Biochemist: This site on the Peptidase S24-like protein from Actinomycetes mixes arginines and acidic side chains with small hydrophobic patches and exposed backbone. How does an antibody Fv satisfy such varied chemistry?

The target sequence: MMKVIAERLAAGETVSFRPTGSSMVPLIRSRQLVTVAPCDPAAVEVGDIVLARVAGAVYLHLVSAVDHARGRVRISNNRGRVNGWTNHARVYGICVAVDGNPRPRTAGKAL

The starting design: VH: EVQLVQSGAEVKKPGESLKISCKGSGYTFTSYLLGWVRQMPGKGLEWMGIIYPRISYTRYSPSFQGQVTISADKSITTAYLQWSSLKASDTAMYYCARDHPPEGLLYWGQGTLVTVSS VL: DIVMTQTPLSSPVTLGQPASISCRSSQSLVSDNGDNLLSWLQQRPGQPPRLLIYDASKRASGVPDRFSGSGAGTDFTLKISRVEAEDVGVYYCMQTLEQPRTFGGGTKVEIK

Predicted structure:
Amino acid sequence: MMKVIAERLAAGETVSFRPTGSSMVPLIRSRQLVTVAPCDPAAVEVGDIVLARVAGAVYLHLVSAVDHARGRVRISNNRGRVNGWTNHARVYGICVAVDGNPRPRTAGKAL
Amino acid sequence: EVQLVQSGAEVKKPGESLKISCKGSGYTFTSYLLGWVRQMPGKGLEWMGIIYPRISYTRYSPSFQGQVTISADKSITTAYLQWSSLKASDTAMYYCARDHPPEGLLYWGQGTLVTVSS
Amino acid sequence: DIVMTQTPLSSPVTLGQPASISCRSSQSLVSDNGDNLLSWLQQRPGQPPRLLIYDASKRASGVPDRFSGSGAGTDFTLKISRVEAEDVGVYYCMQTLEQPRTFGGGTKVEIK
């Protein structure tokens, strides 16, 4: 599911879907409707939720750090576990809404 | 220059409330995570919790969940640690620390000594 | 929570001699992209902690090269190649893989 969504985002499409799992609770609960839009990875900030690849897996997780000098973001789940750093080319989109409720300060980051 | 300046030492009695502060300067306050660390007299370091200031999201260590409140005021670039009812066992040095990628906790406040005694 | 076990508790060292501090975690500290998320902190007497080493082996900005970190997975070591008077203090390992962050119990380095 996540790989297909990443491909649609790469094609410039905004995608809504219902992810499963508990790693983002309470920010995203299992099967809530999440809307993800293409984004400028350089505009991503700490606290944003992004669809990104770390190593071989695609996650819908928090940005816990931004390293502008190296063009990287650190991806972490909401249980506090770090997935790792990934580069801008592997940031596919930004979560703009959950169940129709806009996420704070995401305006201007979607393409 | 990045600085974290904490509020001054406190002497309190059990049952009193307290709010101590950590003011950040020399950087964009909302761009970095900030954590709180306790050090009881003669003891090691204990992680209390972390805040994402931009979205006001906090995560506590289990032993501190429900015991303290971590918060921030973005308009004055200040983080807070707050007790509603202090105990003698809250006597400790409290540090704030800012995450600095890629290194981690590079910037620390000077510490706030809290003494709680009857 | 990840339990961090640090040895020795005290390390008295002759000035100019090496010191070695061990840290073991109750589970692997390897992130999904292969980094070992272990930091070393120094706390000099009366001072806040100071970051020395991150990602097991990388020196933080301004840290002298006599400090080195090594290890992977669950076993990590901090070495001071030649202890100087300014190195007196307590050293802590800290895992940064997950919240809550957890610390080792500390190792006091002192000149004998």

Structural biologist: All structures and binding effects here are predicted; no binder has been made or assayed. Numbering runs sequentially along each chain. Binder residues carry VH or VL, and unlabelled residues are the target's.

Biochemist: The first trial combines VH p.Tyr57Phe, VL p.Val30Ile and VL p.Leu37Pro. What happens?

Structural biologist: VH Tyr57 rests on Leu27 and hydrogen-bonds to Asn78, VL Val30 grazes Arg81, and VL Leu37 contacts Val82. The variant scores far below the start, with no reliable binding mode. The lost hydroxyl or proline's backbone constraint could be responsible.

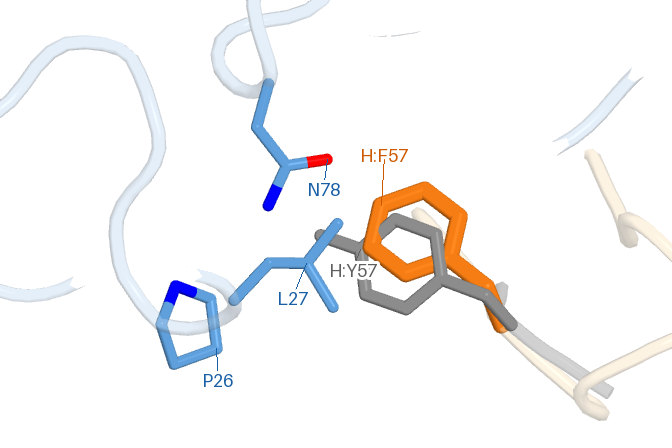
VH p.Tyr57Phe on the starting pose, with the old side chain gray, the new one orange, and target Pro26, Leu27 and Asn78 blue. Only one of the repeated predictions is pictured each time, with dashes for its possible hydrogen bonds; the description keeps to bonds found in a majority of the models.

Biochemist: And VH p.Arg59Ser, VH p.Pro101Gln and VL p.Val30Trp?

Structural biologist: VH Arg59 hydrogen-bonds to the Asn78 and Arg79 backbone, VH Pro101 lies against Ala65, Val66 and Trp85, and VL Val30 skims Arg81. Predicted affinity is much lower. The complex is too uncertain to single out a cause.

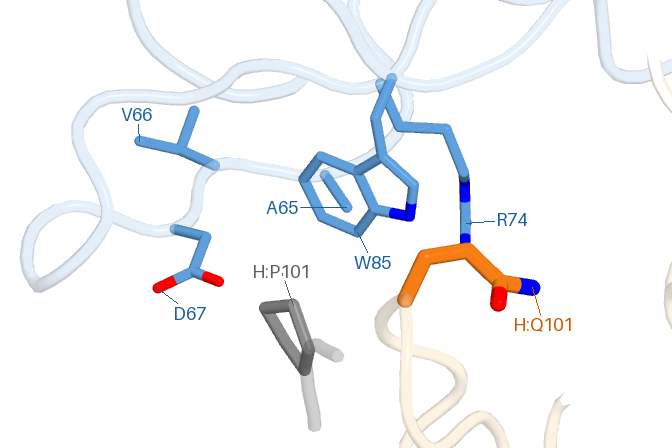
VH p.Pro101Gln overlaid on the starting pose near Ala65, Val66 and Trp85.

Biochemist: What about VH p.Arg54Ile, VH p.Tyr57Ala and VL p.Asp32His?

Structural biologist: VH Arg54 forms salt bridges with Glu45 and Asp48, VH Tyr57 meets Leu27 and Asn78, and VL Asp32 hydrogen-bonds to Tyr59 and Asn83. This is expected to be a far weaker binder. No dependable placement emerges, perhaps because several polar anchors change together.

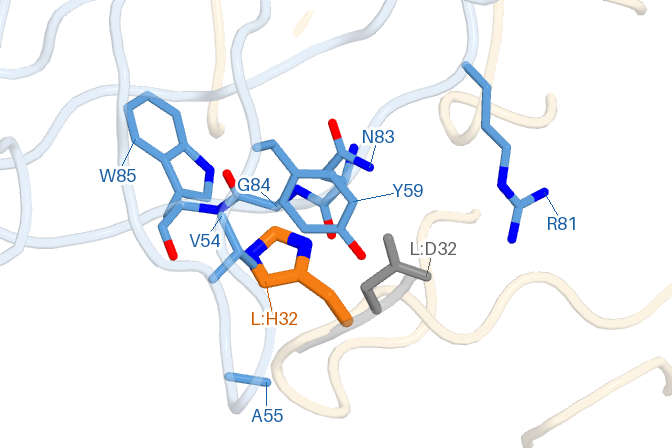
VL p.Asp32His overlaid on the starting pose near Tyr59 and Asn83.

Biochemist: How does VH p.Leu33Tyr fare alone?

Structural biologist: The leucine sits against Val46 and Ser64. The change is expected to hurt badly. The Fv has no convincing position, suggesting too little room for an aromatic ring.

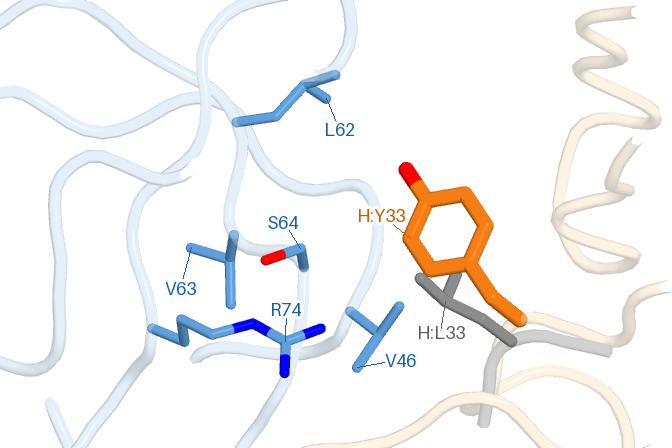
VH p.Leu33Tyr overlaid on the starting pose near Val46 and Ser64.

Biochemist: Next come VH p.Pro101Ala, VL p.Thr96Pro and VL p.Leu97Phe.

Structural biologist: VH Pro101 covers Ala65, Val66 and Trp85, VL Thr96 brushes Val82, and VL Leu97 contacts Arg81 while pairing backbones with Val82. The variant is far inferior by the score. Its placement is unresolved; the new proline might distort the neighbouring backbone pairing.

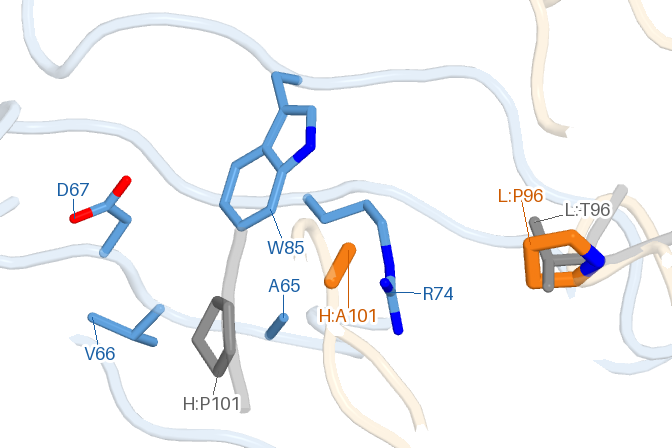
VH p.Pro101Ala and VL p.Thr96Pro overlaid on the starting pose, with Ala65, Val66 and Trp85.

Biochemist: What of VH p.Leu33Arg, VH p.Tyr52Trp and VL p.Asp35Ser?

Structural biologist: VH Leu33 and VH Tyr52 share Val46 and Ser64, the tyrosine also reaching Gly47 and Leu62, while VL Asp35 grazes Trp85. This scores far below the start. No trustworthy complex results, possibly because larger side chains crowd the same patch.

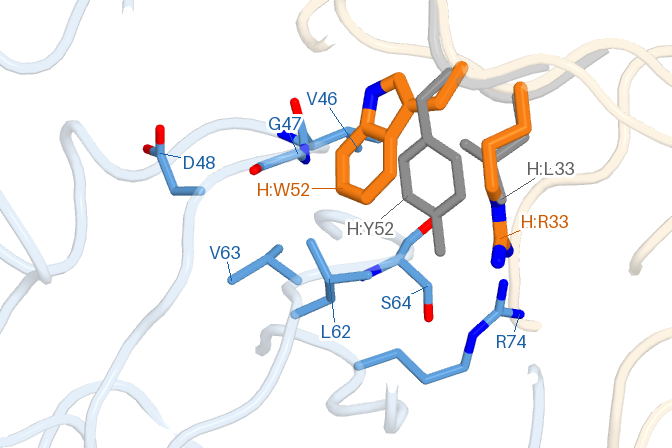
VH p.Tyr52Trp and VH p.Leu33Arg overlaid on the starting pose near Val46, Leu62 and Ser64.

Biochemist: And VH p.Ile55Thr by itself?

Structural biologist: The isoleucine rests on Gly47. Predicted affinity is higher, so this becomes the parent sequence, on which further changes are made. Threonine contacts Glu45 and hydrogen-bonds to the Val46 backbone, which may explain the gain. The Fv also shifts: VH Tyr52 leaves Leu62 and Ser64 to hydrogen-bond with Glu45, and VH Leu33 trades Ser64 for Ala65.

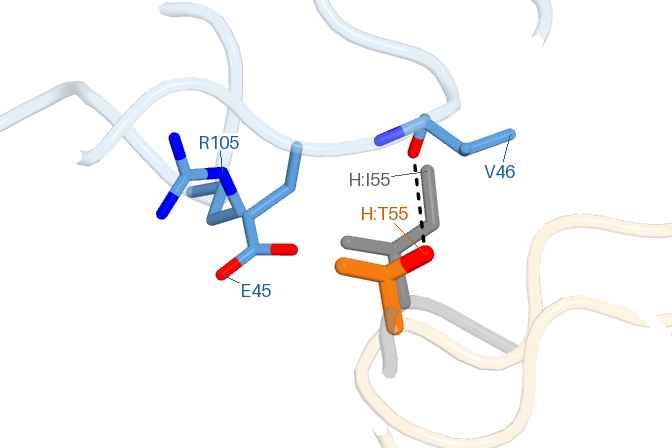
VH p.Ile55Thr near Glu45 and Val46, with the old binder overlaid on the new pose.

Biochemist: Then VH p.Pro101Ala, VL p.Ser31Asn and VL p.Thr96Val?

Structural biologist: VH Pro101 now touches Asp67 and Trp85, its backbone hydrogen-bonding to Arg70. VL Ser31 skims Arg81 through Asn83, and VL Thr96 brushes Val82. The variant is expected to be a much weaker binder. It lacks a credible pose, and losing proline's rigidity and packing may contribute.

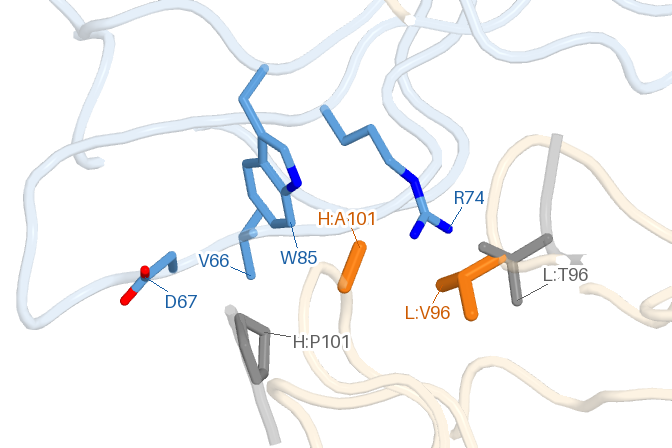
VH p.Pro101Ala and VL p.Thr96Val overlaid on the earlier pose, with Asp67 and Trp85.

Biochemist: What follows from VH p.Leu33Ile, VH p.Tyr57Asn and VL p.Gln99Phe?

Structural biologist: Here VH Leu33 contacts Val46 and Ala65, VH Tyr57 contacts Val46 and Gly47, and VL Gln99 pairs backbones with Gly80. The combination scores above the parent sequence and replaces it. VH Ile33 meets Ser64, VH Asn57 touches Leu27 and hydrogen-bonds to Asn78, and VL Phe99 keeps the Gly80 pairing. VH Tyr52 returns to Gly47, Leu62 and Ser64, while it and VH Thr55 release Glu45. Better seating is plausible, but no single change can take the credit.

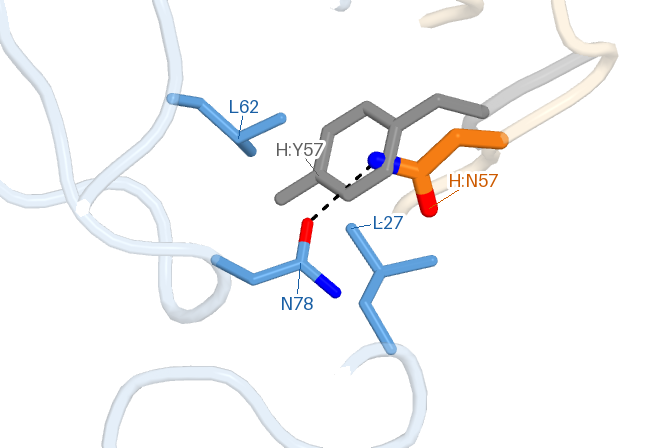
VH p.Tyr57Asn near Leu27, Leu62 and Asn78, with the old binder overlaid on the new pose.

Biochemist: How about VH p.Arg54Lys, VL p.Leu37Ile and VL p.Glu98Gln?

Structural biologist: VH Arg54 engages Glu45, Asp48 and the Val46 backbone, VL Leu37 touches Val82, and VL Glu98 lies along Arg81. Predicted affinity is lower. Lysine bridges to Glu45 and touches Arg105 but misses Asp48 and Val46; isoleucine loses Val82, while glutamine retains Arg81. Arginine's broad guanidinium probably spans partners that lysine cannot.

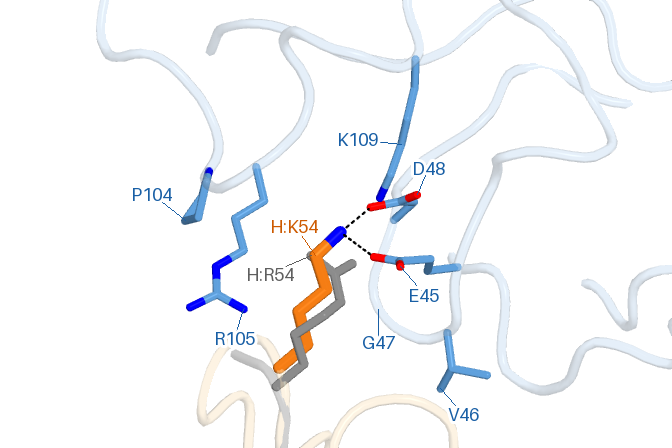
VH p.Arg54Lys with Glu45, Val46, Asp48 and Arg105.

Biochemist: And VH p.Arg54Ser with VL p.Asp32Ser and VL p.Asn33Leu?

Structural biologist: VH Arg54 holds that same network. VL Asp32 bonds to Tyr59, Arg81 and Asn83, and VL Asn33 touches Val54 and Gly84 and hydrogen-bonds to the Trp85 backbone. These changes are expected to hurt. VH Ser54 hydrogen-bonds to Glu45 and Arg105, but the new VL residues hardly reach the target. The Fv moves, gaining a backbone bond to Arg79 but losing bonds to Asn78 and Arg74. The missing salt bridges likely matter.

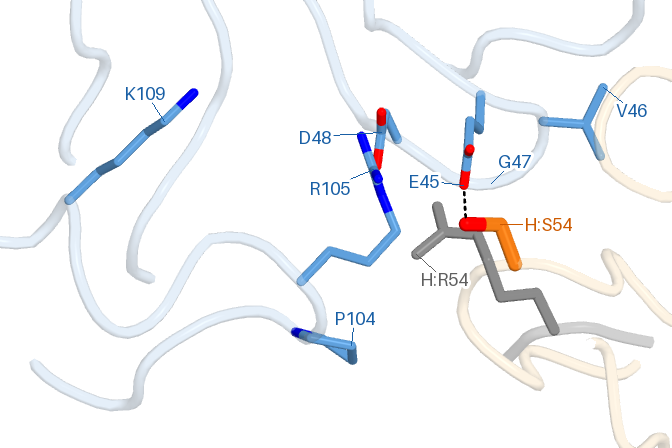
VH p.Arg54Ser with Glu45, Asp48 and Arg105.

Biochemist: What do VH p.Pro102Asn, VL p.Val30Asp and VL p.Phe99Asn do?

Structural biologist: VH Pro102 leans on Arg70, VL Val30 grazes Arg81, and VL Phe99 pairs with Gly80. The result is inferior by the score. VH Asn102 only brushes Asp67 and Arg72, VL Asp30 gains no salt bridge, and VL Asn99 preserves the pairing. Lost packing against Arg70, and between VL Asn33 and Gly84, may be the cost.

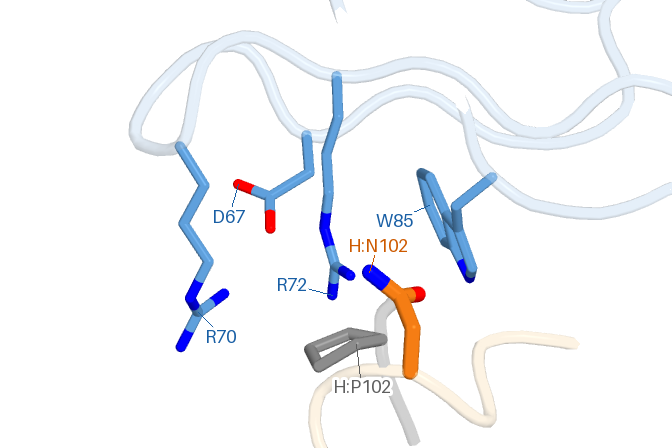
VH p.Pro102Asn with Asp67, Arg70 and Arg72.

Biochemist: Consider VH p.Thr30Gly, VH p.Asp99Val and VH p.Pro101Leu.

Structural biologist: VH Thr30 skims Val46, VH Asp99 forms a salt bridge with Arg74, and VH Pro101 covers Ala65, Val66 and Trp85. This scores below the parent sequence. Glycine still skims Val46 and leucine meets Ala65, Arg74 and Trp85, but valine makes no lasting contact, and VH Tyr52 loses Ser64. Depriving Arg74 of its partner is a plausible penalty.

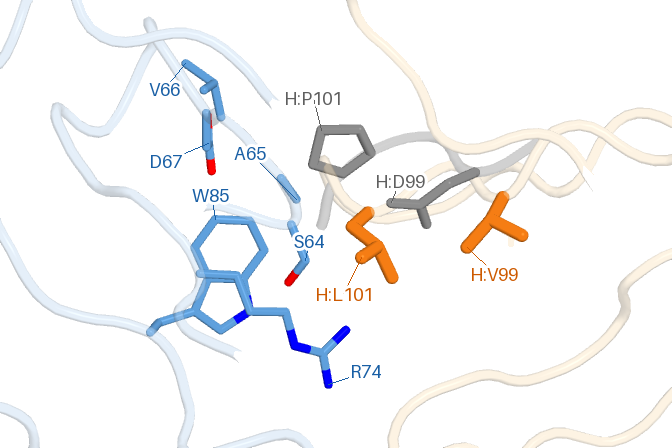
VH p.Pro101Leu and VH p.Asp99Val with Ala65, Arg74 and Trp85.

Biochemist: And VH p.Thr55Ile, VL p.Ser31Thr and VL p.Arg101His?

Structural biologist: VH Thr55 now only grazes Gly47, and VL Ser31 brushes Val82 and Asn83. VL Arg101 hydrogen-bonds to the Gly80 backbone but sits near the like-charged Arg74. The variant is expected to be a stronger binder and becomes the parent sequence. VH Ile55 rests on Gly47, VL Thr31 takes over Gly84 from VL Asn33, and VL His101 has no persistent contact. Reduced repulsion and new packing may outweigh the hydrogen bonds lost at Gly80 and Asn83, though the contributions cannot be separated.

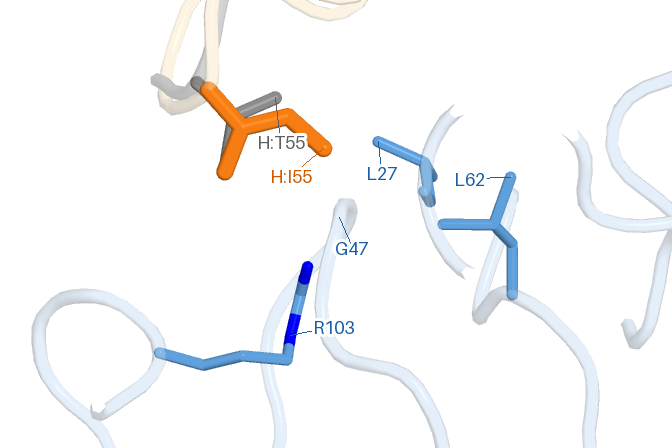
VH p.Thr55Ile with Leu27, Gly47 and Leu62.

Biochemist: Where do VH p.Tyr52Leu, VL p.Thr96Met and VL p.Glu98Asp lead?

Structural biologist: VH Tyr52 spans Val46, Gly47, Leu62 and Ser64, VL Thr96 brushes Val82, and VL Glu98 forms a salt bridge with Arg81. Predicted affinity is lower. The VL contacts persist, but VH Leu52 reaches only Val46, pointing to the missing ring as the likely cause.

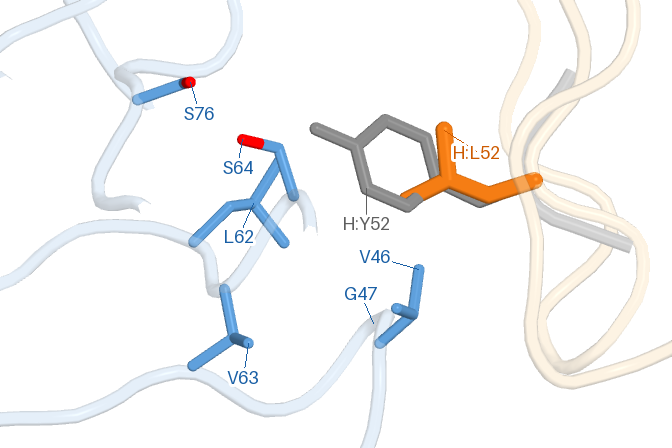
VH p.Tyr52Leu with Val46, Gly47, Leu62 and Ser64.

Biochemist: What about VH p.Ser31Leu, VH p.Arg59His and VL p.Asp32His?

Structural biologist: VH Ser31 grazes Val46, VH Arg59 hydrogen-bonds to the Asn78 backbone, and VL Asp32 engages Tyr59 and Asn83. This scores about level with the parent sequence, which stays. VH Leu31 touches Glu45 as VH Arg54 loses packing there, VH His59 hydrogen-bonds to Asn78, and VL His32 keeps Tyr59 but loses Asn83. Gains and losses may cancel.

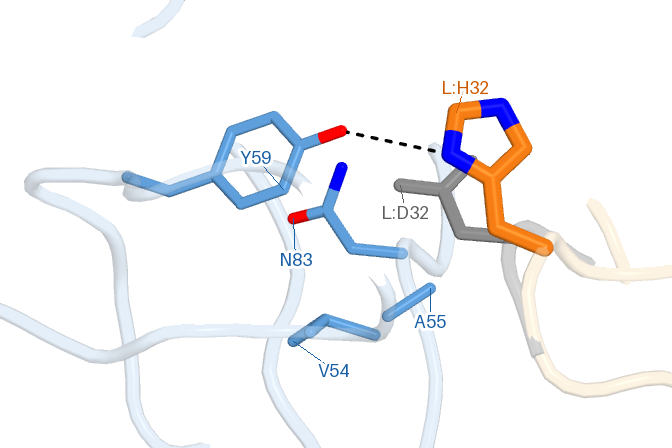
VL p.Asp32His with Tyr59 and Asn83.

Biochemist: And VL p.Leu29Val?

Structural biologist: The leucine has no consistent target contact. Predicted affinity is essentially unchanged, and the parent sequence stands. Valine makes none either, which probably explains the indifference.

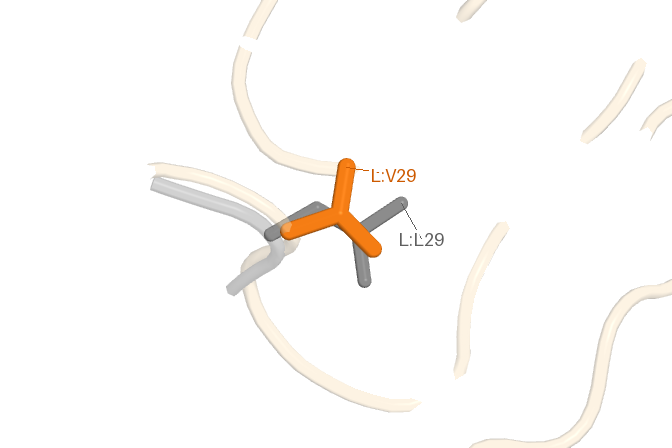
VL p.Leu29Val, with no target residue near enough to draw.

Biochemist: Which design is best overall?

Structural biologist: It carries VH p.Leu33Ile, VH p.Tyr57Asn, VL p.Ser31Thr, VL p.Gln99Phe and VL p.Arg101His, with VH Ile55 restored. It scores far above the start, and its interface is confidently predicted.

Its sequence: VH: EVQLVQSGAEVKKPGESLKISCKGSGYTFTSYILGWVRQMPGKGLEWMGIIYPRISNTRYSPSFQGQVTISADKSITTAYLQWSSLKASDTAMYYCARDHPPEGLLYWGQGTLVTVSS VL: DIVMTQTPLSSPVTLGQPASISCRSSQSLVTDNGDNLLSWLQQRPGQPPRLLIYDASKRASGVPDRFSGSGAGTDFTLKISRVEAEDVGVYYCMQTLEFPHTFGGGTKVEIK

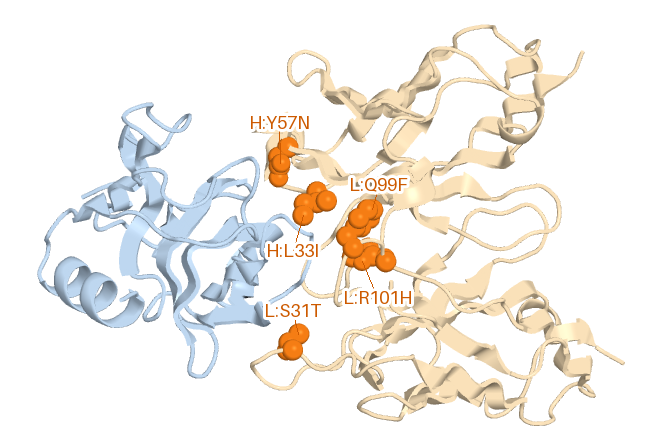
The final complex, with the target pale blue, the binder pale orange, and side chains differing from the start as orange spheres.

Biochemist: So what does this target want?

Structural biologist: The predictions favor complementary charges: VH Arg54 against Glu45 and Asp48, VH Asp99 against Arg74, and an acid at VL 98 beside Arg81. For packing, they favor the VH Tyr52 ring, aliphatic residues at VH 33 and VL 37, and prolines at VH 101 and 102 against Trp85 and Arg70. Hydrogen bonds link VH Asn57 and VH Arg59 to Asn78, VL Asp32 to Tyr59 and Asn83, and VL Asn33 to Trp85, while VL 97 and 99 pair backbones with Val82 and Gly80.

They appear to disfavor tyrosine or arginine at VH 33, shorter side chains at VH 54, new prolines at VL 37 or 96, and positive charge beside Arg74. Most changes come in groups, so these preferences remain inferences.